Q: The target is a DUF3168 domain-containing protein from Staphylococcaceae, with this sequence: MRDILMDAYNLIINDEKLMNLVDKKNIKFNQYPDVKEKMLPYIVLDDYDDPIPEWHADGERISYNYALQVDVIVKASDDYNARKRRNEISNRISEIFRENQIKHKRNLGNEYDKDLALYRSTRRYEAIFYENY

The starting design is a 93-residue minibinder: SPEEAVWRFRRRYRAIRFEGFEVLVRILRRKRAGRPPDALLRRLLRLGARADALVRRFHRRNGPFLRRHPERARMTVARARRFFGAFFRHARR

Structure prediction before any mutation:
Amino acid sequence: MRDILMDAYNLIINDEKLMNLVDKKNIKFNQYPDVKEKMLPYIVLDDYDDPIPEWHADGERISYNYALQVDVIVKASDDYNARKRRNEISNRISEIFRENQIKHKRNLGNEYDKDLALYRSTRRYEAIFYENY
Amino acid sequence: SPEEAVWRFRRRYRAIRFEGFEVLVRILRRKRAGRPPDALLRRLLRLGARADALVRRFHRRNGPFLRRHPERARMTVARARRFFGAFFRHARR
């Protein structure tokens, strides 16, 4: 069984383009930031559902279908286009995930929270990995 | 804080799930070798009970927050039981 959150985290921190856009201290598991202190982009990784196990007819393999949600959160700023920055981060994450067998499954939406001045993008991904026993 | 409570709960739940997977693999290996996995099956049941208790405690201690943030309440006792129940049923075959 894989740790899908650590796998996703490691893909993100090893990508030079993303590390130019996001401080690795702002990549969180399951935990949304306190927006009062947060002027920099944030990434929230969430294993929103349990892995679905499947047993294969050869009797020697098991696979898991992992569920992963990624929120990208950027606070509005006069110094740069926060909506464009949010999209740039989200799209690059989807690109590196696709290259590493983590498939984009669903967009849950792009939104602007005017009360908090936040641009947010929420995407769900699916990954299937096989293990012998 | 409520966000920290969510993080701690999810980390602890993942740890039980990882141990459950390790036990499941050992059960399947013993069965393939023609050996009885009874002690490992009992351990898998205890892990399911630990997960159940953890989820119940999380919902009990964080009720007001979870009512305001239902997206944080997606991990229910019913979901945990389905997951570990599926492990146990397959392990017995």

Where do they meet?

A: The site on the target includes an acidic stretch (Asp46, Asp47, Asp49, Asp50), the segment from Phe29 to Tyr32, and a largely nonpolar surface around Met1, Pro51, Pro53, Trp55, Ile62, Tyr64 and Tyr133. The binder faces it mainly with helices 1 and 3. All structures and binding effects here are computed, not measured.

Q: The binder's Tyr13, in helix 1, hydrogen-bonds to and rests against the target's Asp50. Does swapping tyrosine 13 to leucine make a weaker or stronger partner?

A: Much weaker, by prediction. No reliable complex emerges, perhaps because leucine has no hydroxyl to offer the carboxylate.

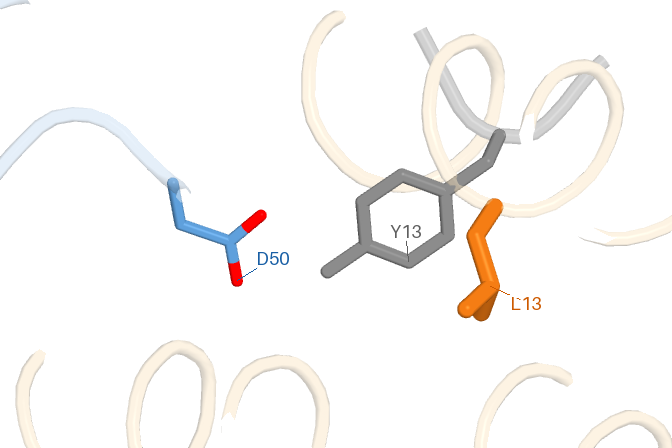
Tyrosine 13 to leucine near Asp50, with the old side chain gray, the new one orange and the target's residues blue. Only one of the repeated predictions is pictured each time, with dashes for its possible hydrogen bonds; only those that persist from model to model count as bonds in the text.

Q: Phe18, also in helix 1, lies against the target's Met1, Arg2 and Asp3. Does phenylalanine 18 to arginine improve or worsen binding?

A: It is predicted to worsen it greatly, leaving the binder's placement uncertain. The flat ring probably suits this patch better than a charge beside Arg2.

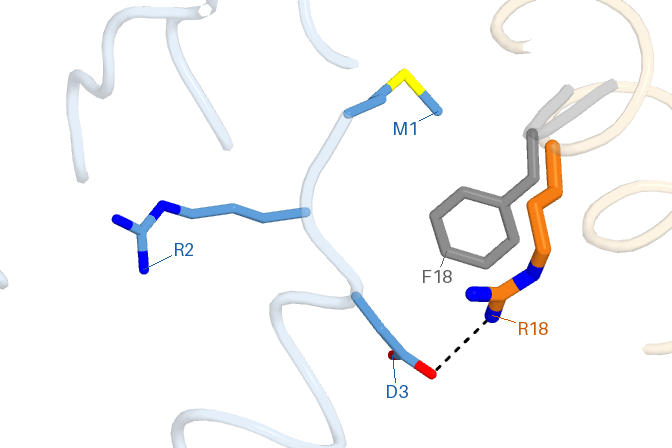
Phenylalanine 18 to arginine, with the target's Met1, Arg2 and Asp3.

Q: Arg74, in a binder loop, sits near the target's like-charged Arg124. Would arginine 74 to proline tighten or loosen the grip?

A: Loosen it sharply, in the model, with no dependable docking. Removing a repulsion sounds helpful, but proline also restricts the backbone and may distort the loop.

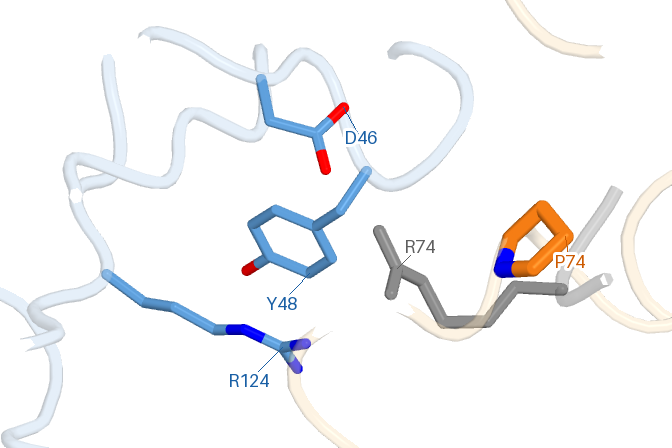
Arginine 74 to proline, with the target's Asp46, Tyr48 and Arg124.

Q: Glu4, in helix 1, only grazes the target's Gln31. Is the glutamate 4 to leucine design a weaker or stronger partner?

A: Stronger, the prediction says, and it becomes the parent sequence, the one that further swaps build on and are judged against. Leu4 makes no lasting contact with the target, so contacts do not explain the gain. Shedding a negative charge near an acidic site might help.

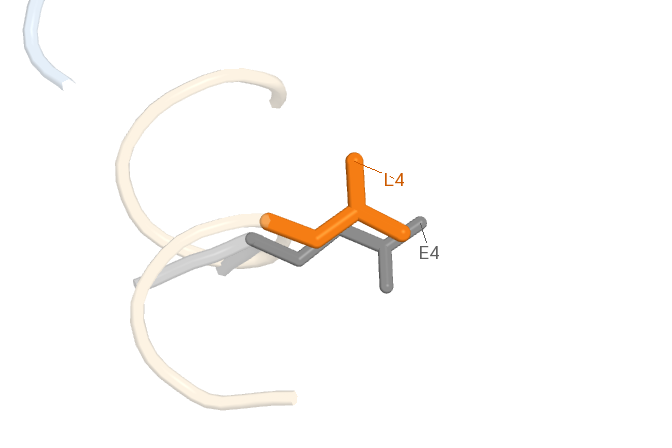
Glutamate 4 to leucine, with no target residue close enough to draw.

Q: Arg17, in helix 1, forms salt bridges with the target's Asp47 and Asp50 and leans on Pro51. Does arginine 17 to glutamine improve or worsen binding?

A: It worsens the computed binding. Gln17 manages only a hydrogen bond to Asp50. The binder's Arg11 gains salt bridges to Asp3 and Asp47, while its Glu3 and Trp7 lose hold of Tyr32 and Gln31, respectively. A neutral amide seems a poor substitute for a charge between two carboxylates.

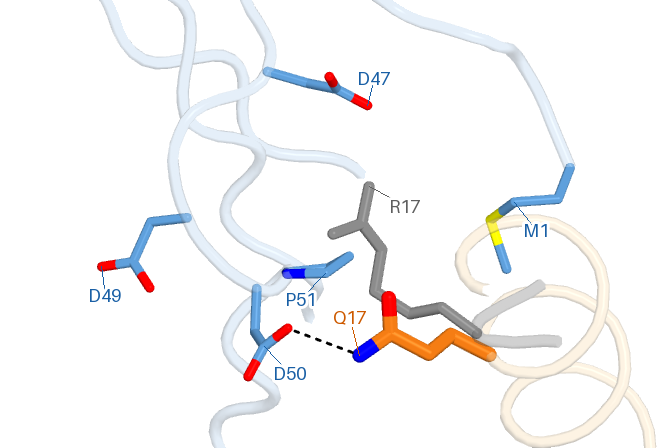
Arginine 17 to glutamine, with the target's Asp47, Asp50 and Pro51.

Q: With those salt bridges back in place, would arginine 17 to tyrosine tighten or loosen the grip?

A: The model has it loosening greatly, with no clear binding arrangement. Both replacements remove the positive charge, and a stiff ring may be harder to accommodate than glutamine.

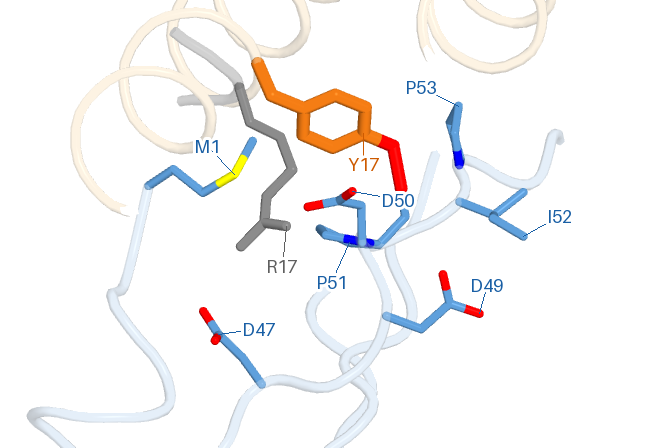
Arginine 17 to tyrosine, with the target's Asp47, Asp50 and Pro51.

Q: The binder's loop residue Arg72 hydrogen-bonds to the backbone of the target's Asn30 and lies against Tyr32. Does arginine 72 to glutamine make a weaker or stronger partner?

A: A far weaker one is predicted, with no trustworthy pose. Glutamine can donate hydrogen bonds, but may lack the reach or charge needed here.

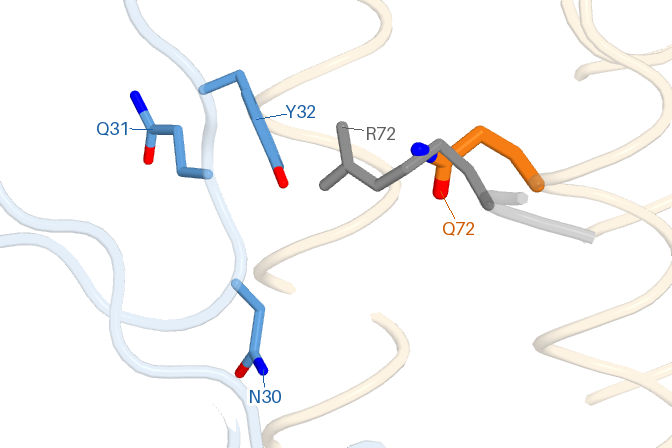
Arginine 72 to glutamine, with the target's Asn30, Gln31 and Tyr32.

Q: And does trimming that same side chain, arginine 72 to alanine, improve or worsen binding?

A: It worsens predicted binding substantially. Ala72 has no stable contact, the binder's Glu3 lets go of Tyr32, and its Arg14 stops packing against Asp47. Together, the two swaps suggest that the long arginine anchors this end of the interface.

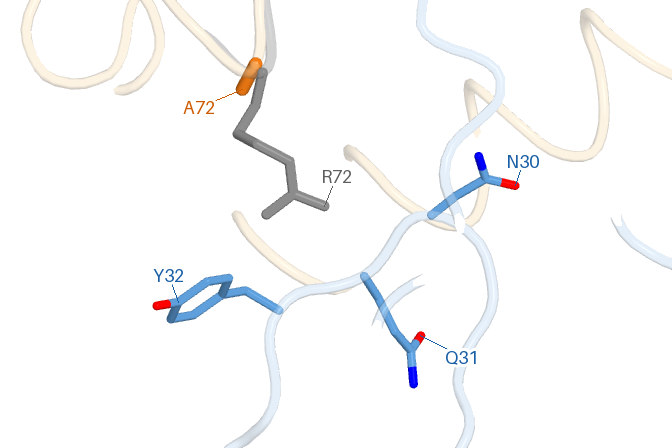
Arginine 72 to alanine, with the target's Asn30, Gln31 and Tyr32.

Q: Val6, in helix 1, just brushes the target's Asn30. Would valine 6 to leucine tighten or loosen the grip?

A: Loosen it a great deal, according to the model, which cannot place the binder with confidence. So faint a contact does not explain this, though the larger side chain may crowd its neighbors.

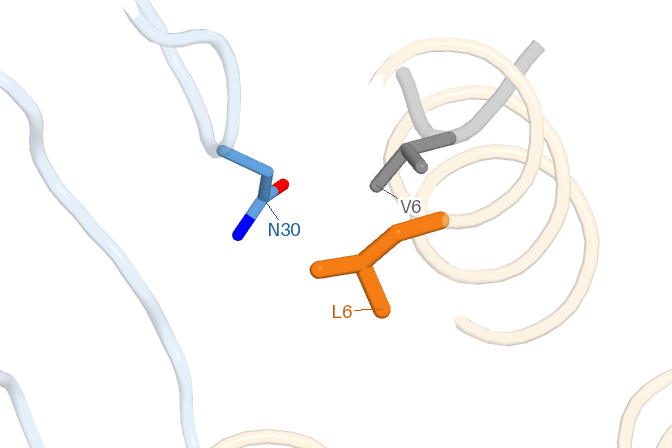
Valine 6 to leucine, with the target's Asn30.

Q: Arg14, in helix 1, touches the target's Leu5, hydrogen-bonds to Asn30 and forms a salt bridge with Asp47. Is the arginine 14 to proline design weaker or stronger?

A: Far weaker, as computed, with no settled complex. Proline cannot make those polar bonds and tends to break helices, so either effect could be responsible.

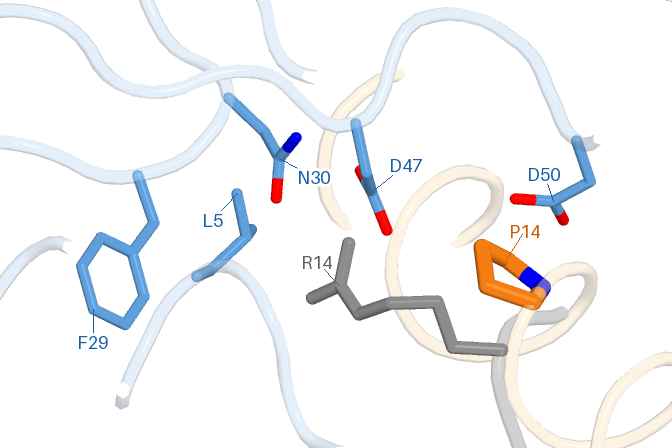
Arginine 14 to proline, with the target's Leu5, Asn30 and Asp47.

Q: Arg32, late in helix 1, hydrogen-bonds to the backbones of the target's Gly59 and Tyr133 and rests on that tyrosine. Does arginine 32 to serine improve or worsen binding?

A: The expected binding is much worse, and the docking becomes uncertain. Serine is probably too short to span those backbone groups.

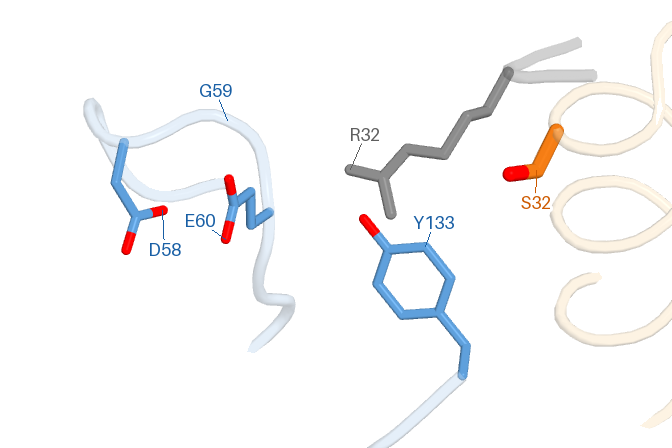
Arginine 32 to serine, with the target's Gly59 and Tyr133.

Q: Trp7, in helix 1, presses against the target's Gln31. Would tryptophan 7 to arginine tighten or loosen the grip?

A: Loosen it, by prediction. Arg7 still touches Gln31, so the contacts alone give no explanation. A broad, rigid ring may simply cover that surface better.

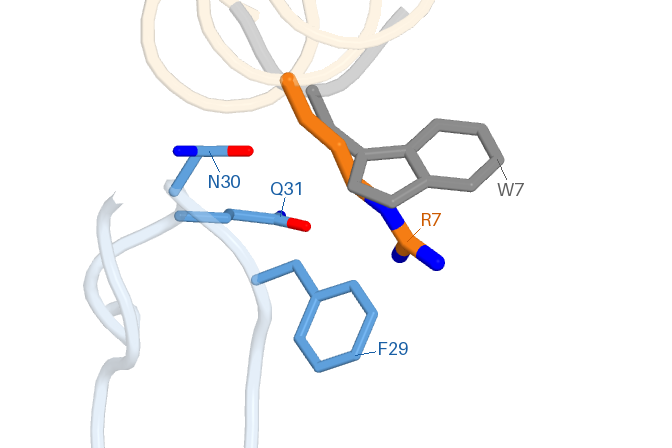
Tryptophan 7 to arginine, with the target's Phe29, Asn30 and Gln31.

Q: Leu28, in helix 1, nestles against the target's Trp55 and Tyr133. Does leucine 28 to tyrosine make a weaker or stronger partner?

A: Weaker, the model indicates. Tyr28 keeps Tyr133 and hydrogen-bonds to the backbone of Gly59, but leaves Trp55, and the binder's Arg32 no longer rests on Tyr133. The new bond apparently does not repay the disturbed packing.

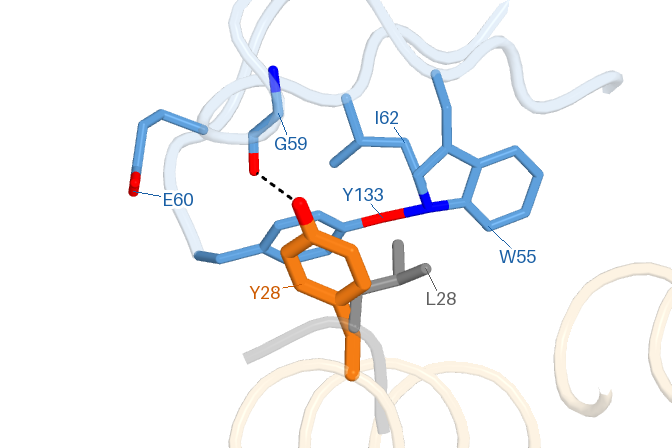
Leucine 28 to tyrosine, with the target's Trp55, Gly59 and Tyr133.

Q: His90, in helix 3, touches and hydrogen-bonds to the target's Trp55. Does histidine 90 to phenylalanine improve or worsen binding?

A: It improves predicted binding, and this design, with Leu4 and Phe90, becomes the parent sequence. Phe90 lies against Pro53, Glu54, Trp55 and Ile62. On this mostly nonpolar patch, wider packing seems worth more than the hydrogen bond.

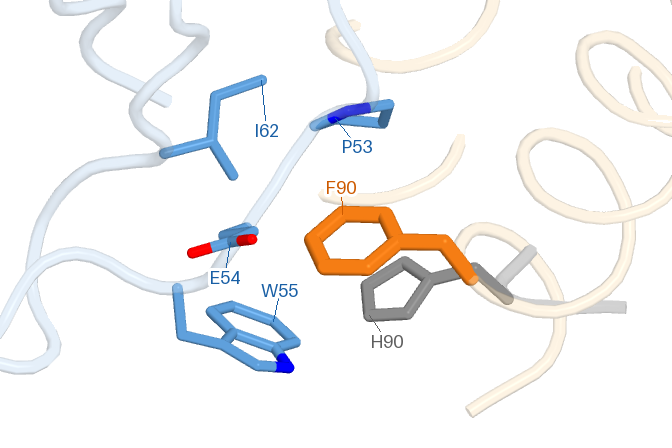
Histidine 90 to phenylalanine, with the target's Pro53, Glu54, Trp55 and Ile62.

Q: Phe21, in helix 1, contacts the target's Met1, Pro51 and Tyr64. Would phenylalanine 21 to isoleucine tighten or loosen the grip?

A: Loosen it markedly, as modelled, with no convincing pose. Both residues are hydrophobic, so shape may be the issue: isoleucine branches right beside the backbone.

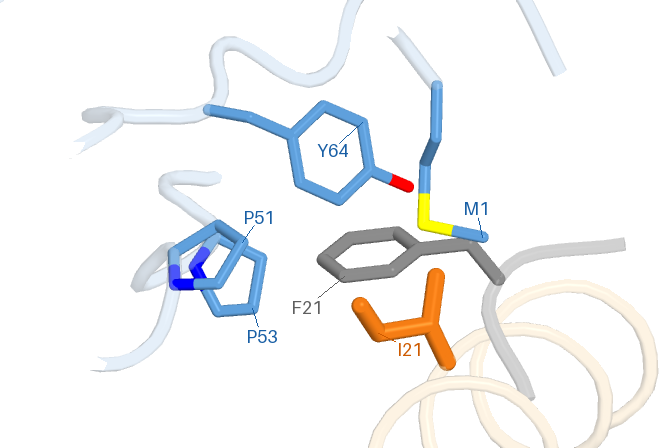
Phenylalanine 21 to isoleucine, with the target's Met1, Pro51 and Tyr64.

Q: Arg82, in helix 3, forms a salt bridge with the target's Asp49. Is the arginine 82 to valine design weaker or stronger?

A: Weaker, in the prediction. Val82 makes no persistent contact, and the binder's Arg79 loses its backbone hydrogen bond to Tyr48 and its packing against Asp49. Arg32 gains contacts with Gly59 and Glu60, but these apparently cannot offset the losses along the acidic stretch.

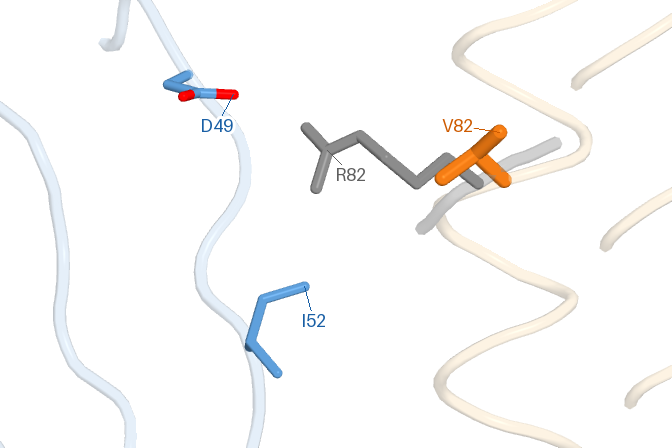
Arginine 82 to valine, with the target's Asp49 and Ile52.

Q: Phe87, in helix 3, sits on the target's Pro53. Does phenylalanine 87 to tyrosine improve or worsen binding?

A: The computed binding worsens. Tyr87 still sits on Pro53, and its hydroxyl gains no hydrogen bond to the target. An unpartnered polar group in nonpolar surroundings is a plausible cost.

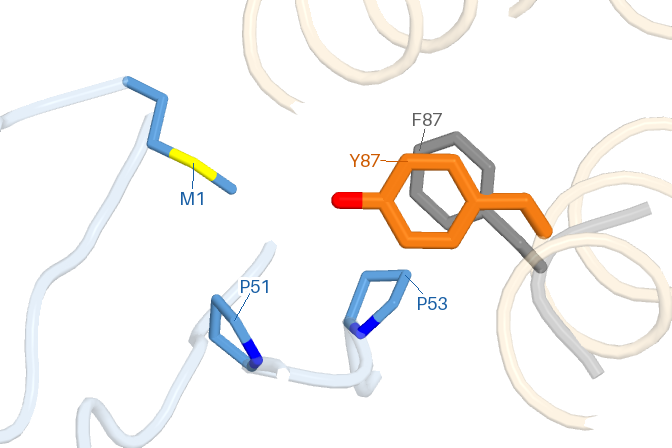
Phenylalanine 87 to tyrosine, with the target's Met1, Pro51 and Pro53.

Q: The parent sequence still has Phe21 against the target's Met1, Pro51 and Tyr64. Would phenylalanine 21 to alanine tighten or loosen the grip?

A: Tighten it, the model says, so Ala21 joins Leu4 and Phe90 in the parent sequence. Alanine touches only Met1, but the binder's Arg17 now packs against Asp50, Phe18 against Arg2, and Phe87 against Tyr64. A small, helix-friendly residue may let its neighbors settle closer, which branched isoleucine might not allow.

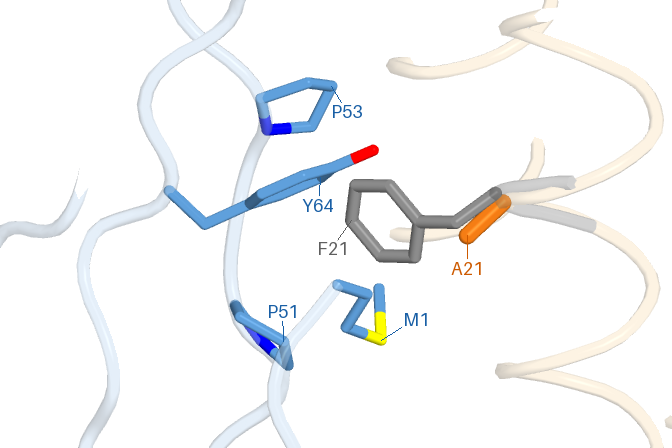
Phenylalanine 21 to alanine, with the target's Met1, Pro51 and Tyr64.

Q: From that lone contact with the target's Met1, does alanine 21 to tryptophan make a weaker or stronger partner?

A: Much weaker, by prediction. Trp21 reaches Met1, Pro53, Ile62, Tyr64 and Glu131, and even hydrogen-bonds to the glutamate. Yet the binder's Arg17, Phe18 and Arg79 lose their packing against Asp50, Arg2 and Asp49, respectively. The large ring seems to win its own contacts at the expense of the overall fit.

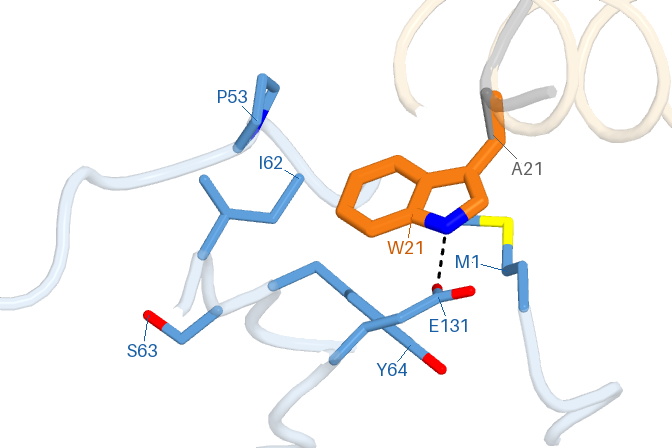
Alanine 21 to tryptophan, with the target's Met1, Pro53, Ile62, Tyr64 and Glu131.

Q: Which design comes out best overall?

A: The one combining glutamate 4 to leucine, histidine 90 to phenylalanine and phenylalanine 21 to alanine. It has a confidently modelled interface and is predicted to bind far better than the start.

Its sequence is: SPELAVWRFRRRYRAIRFEGAEVLVRILRRKRAGRPPDALLRRLLRLGARADALVRRFHRRNGPFLRRHPERARMTVARARRFFGAFFRFARR

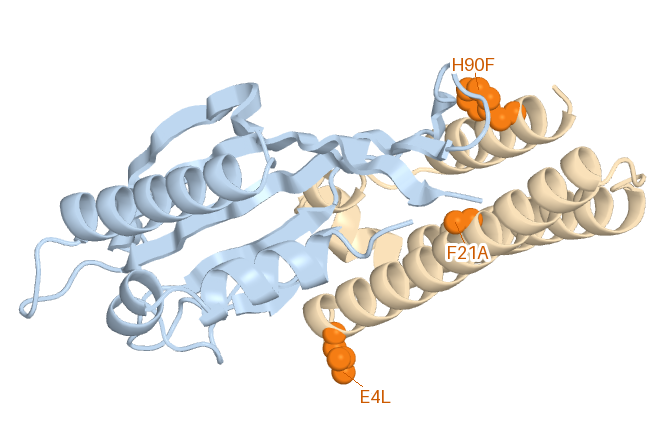
The whole final complex, with the target pale blue, the binder pale orange and the side chains that differ from the start as orange spheres.

Q: What does this target want from a binder?

A: The predictions favor arginines facing its acidic stretch. Swaps support those at binder positions 17 and 82, and less cleanly 14, while Arg10 and Arg79 form modelled salt bridges but are untested. Tyr13 adds a hydrogen bond to the target's Asp50, and the long Arg32 and Arg72 reach target backbone at either end of the site.

For packing, they favor tryptophan at binder position 7, leucine at 28, and phenylalanine at 18, 87 and 90, the last two on the surface around the target's Pro53. Position 21 does best with little alanine, and position 4 prefers leucine to glutamate despite making no lasting contact.

They argue against removing those tested arginines, placing proline at 14 or 74, putting a charge at 7 or 18 or a hydroxyl at 87, and adding bulk at 6, 21 or 28. Extra contacts from one side chain seem to help only when its neighbors keep theirs.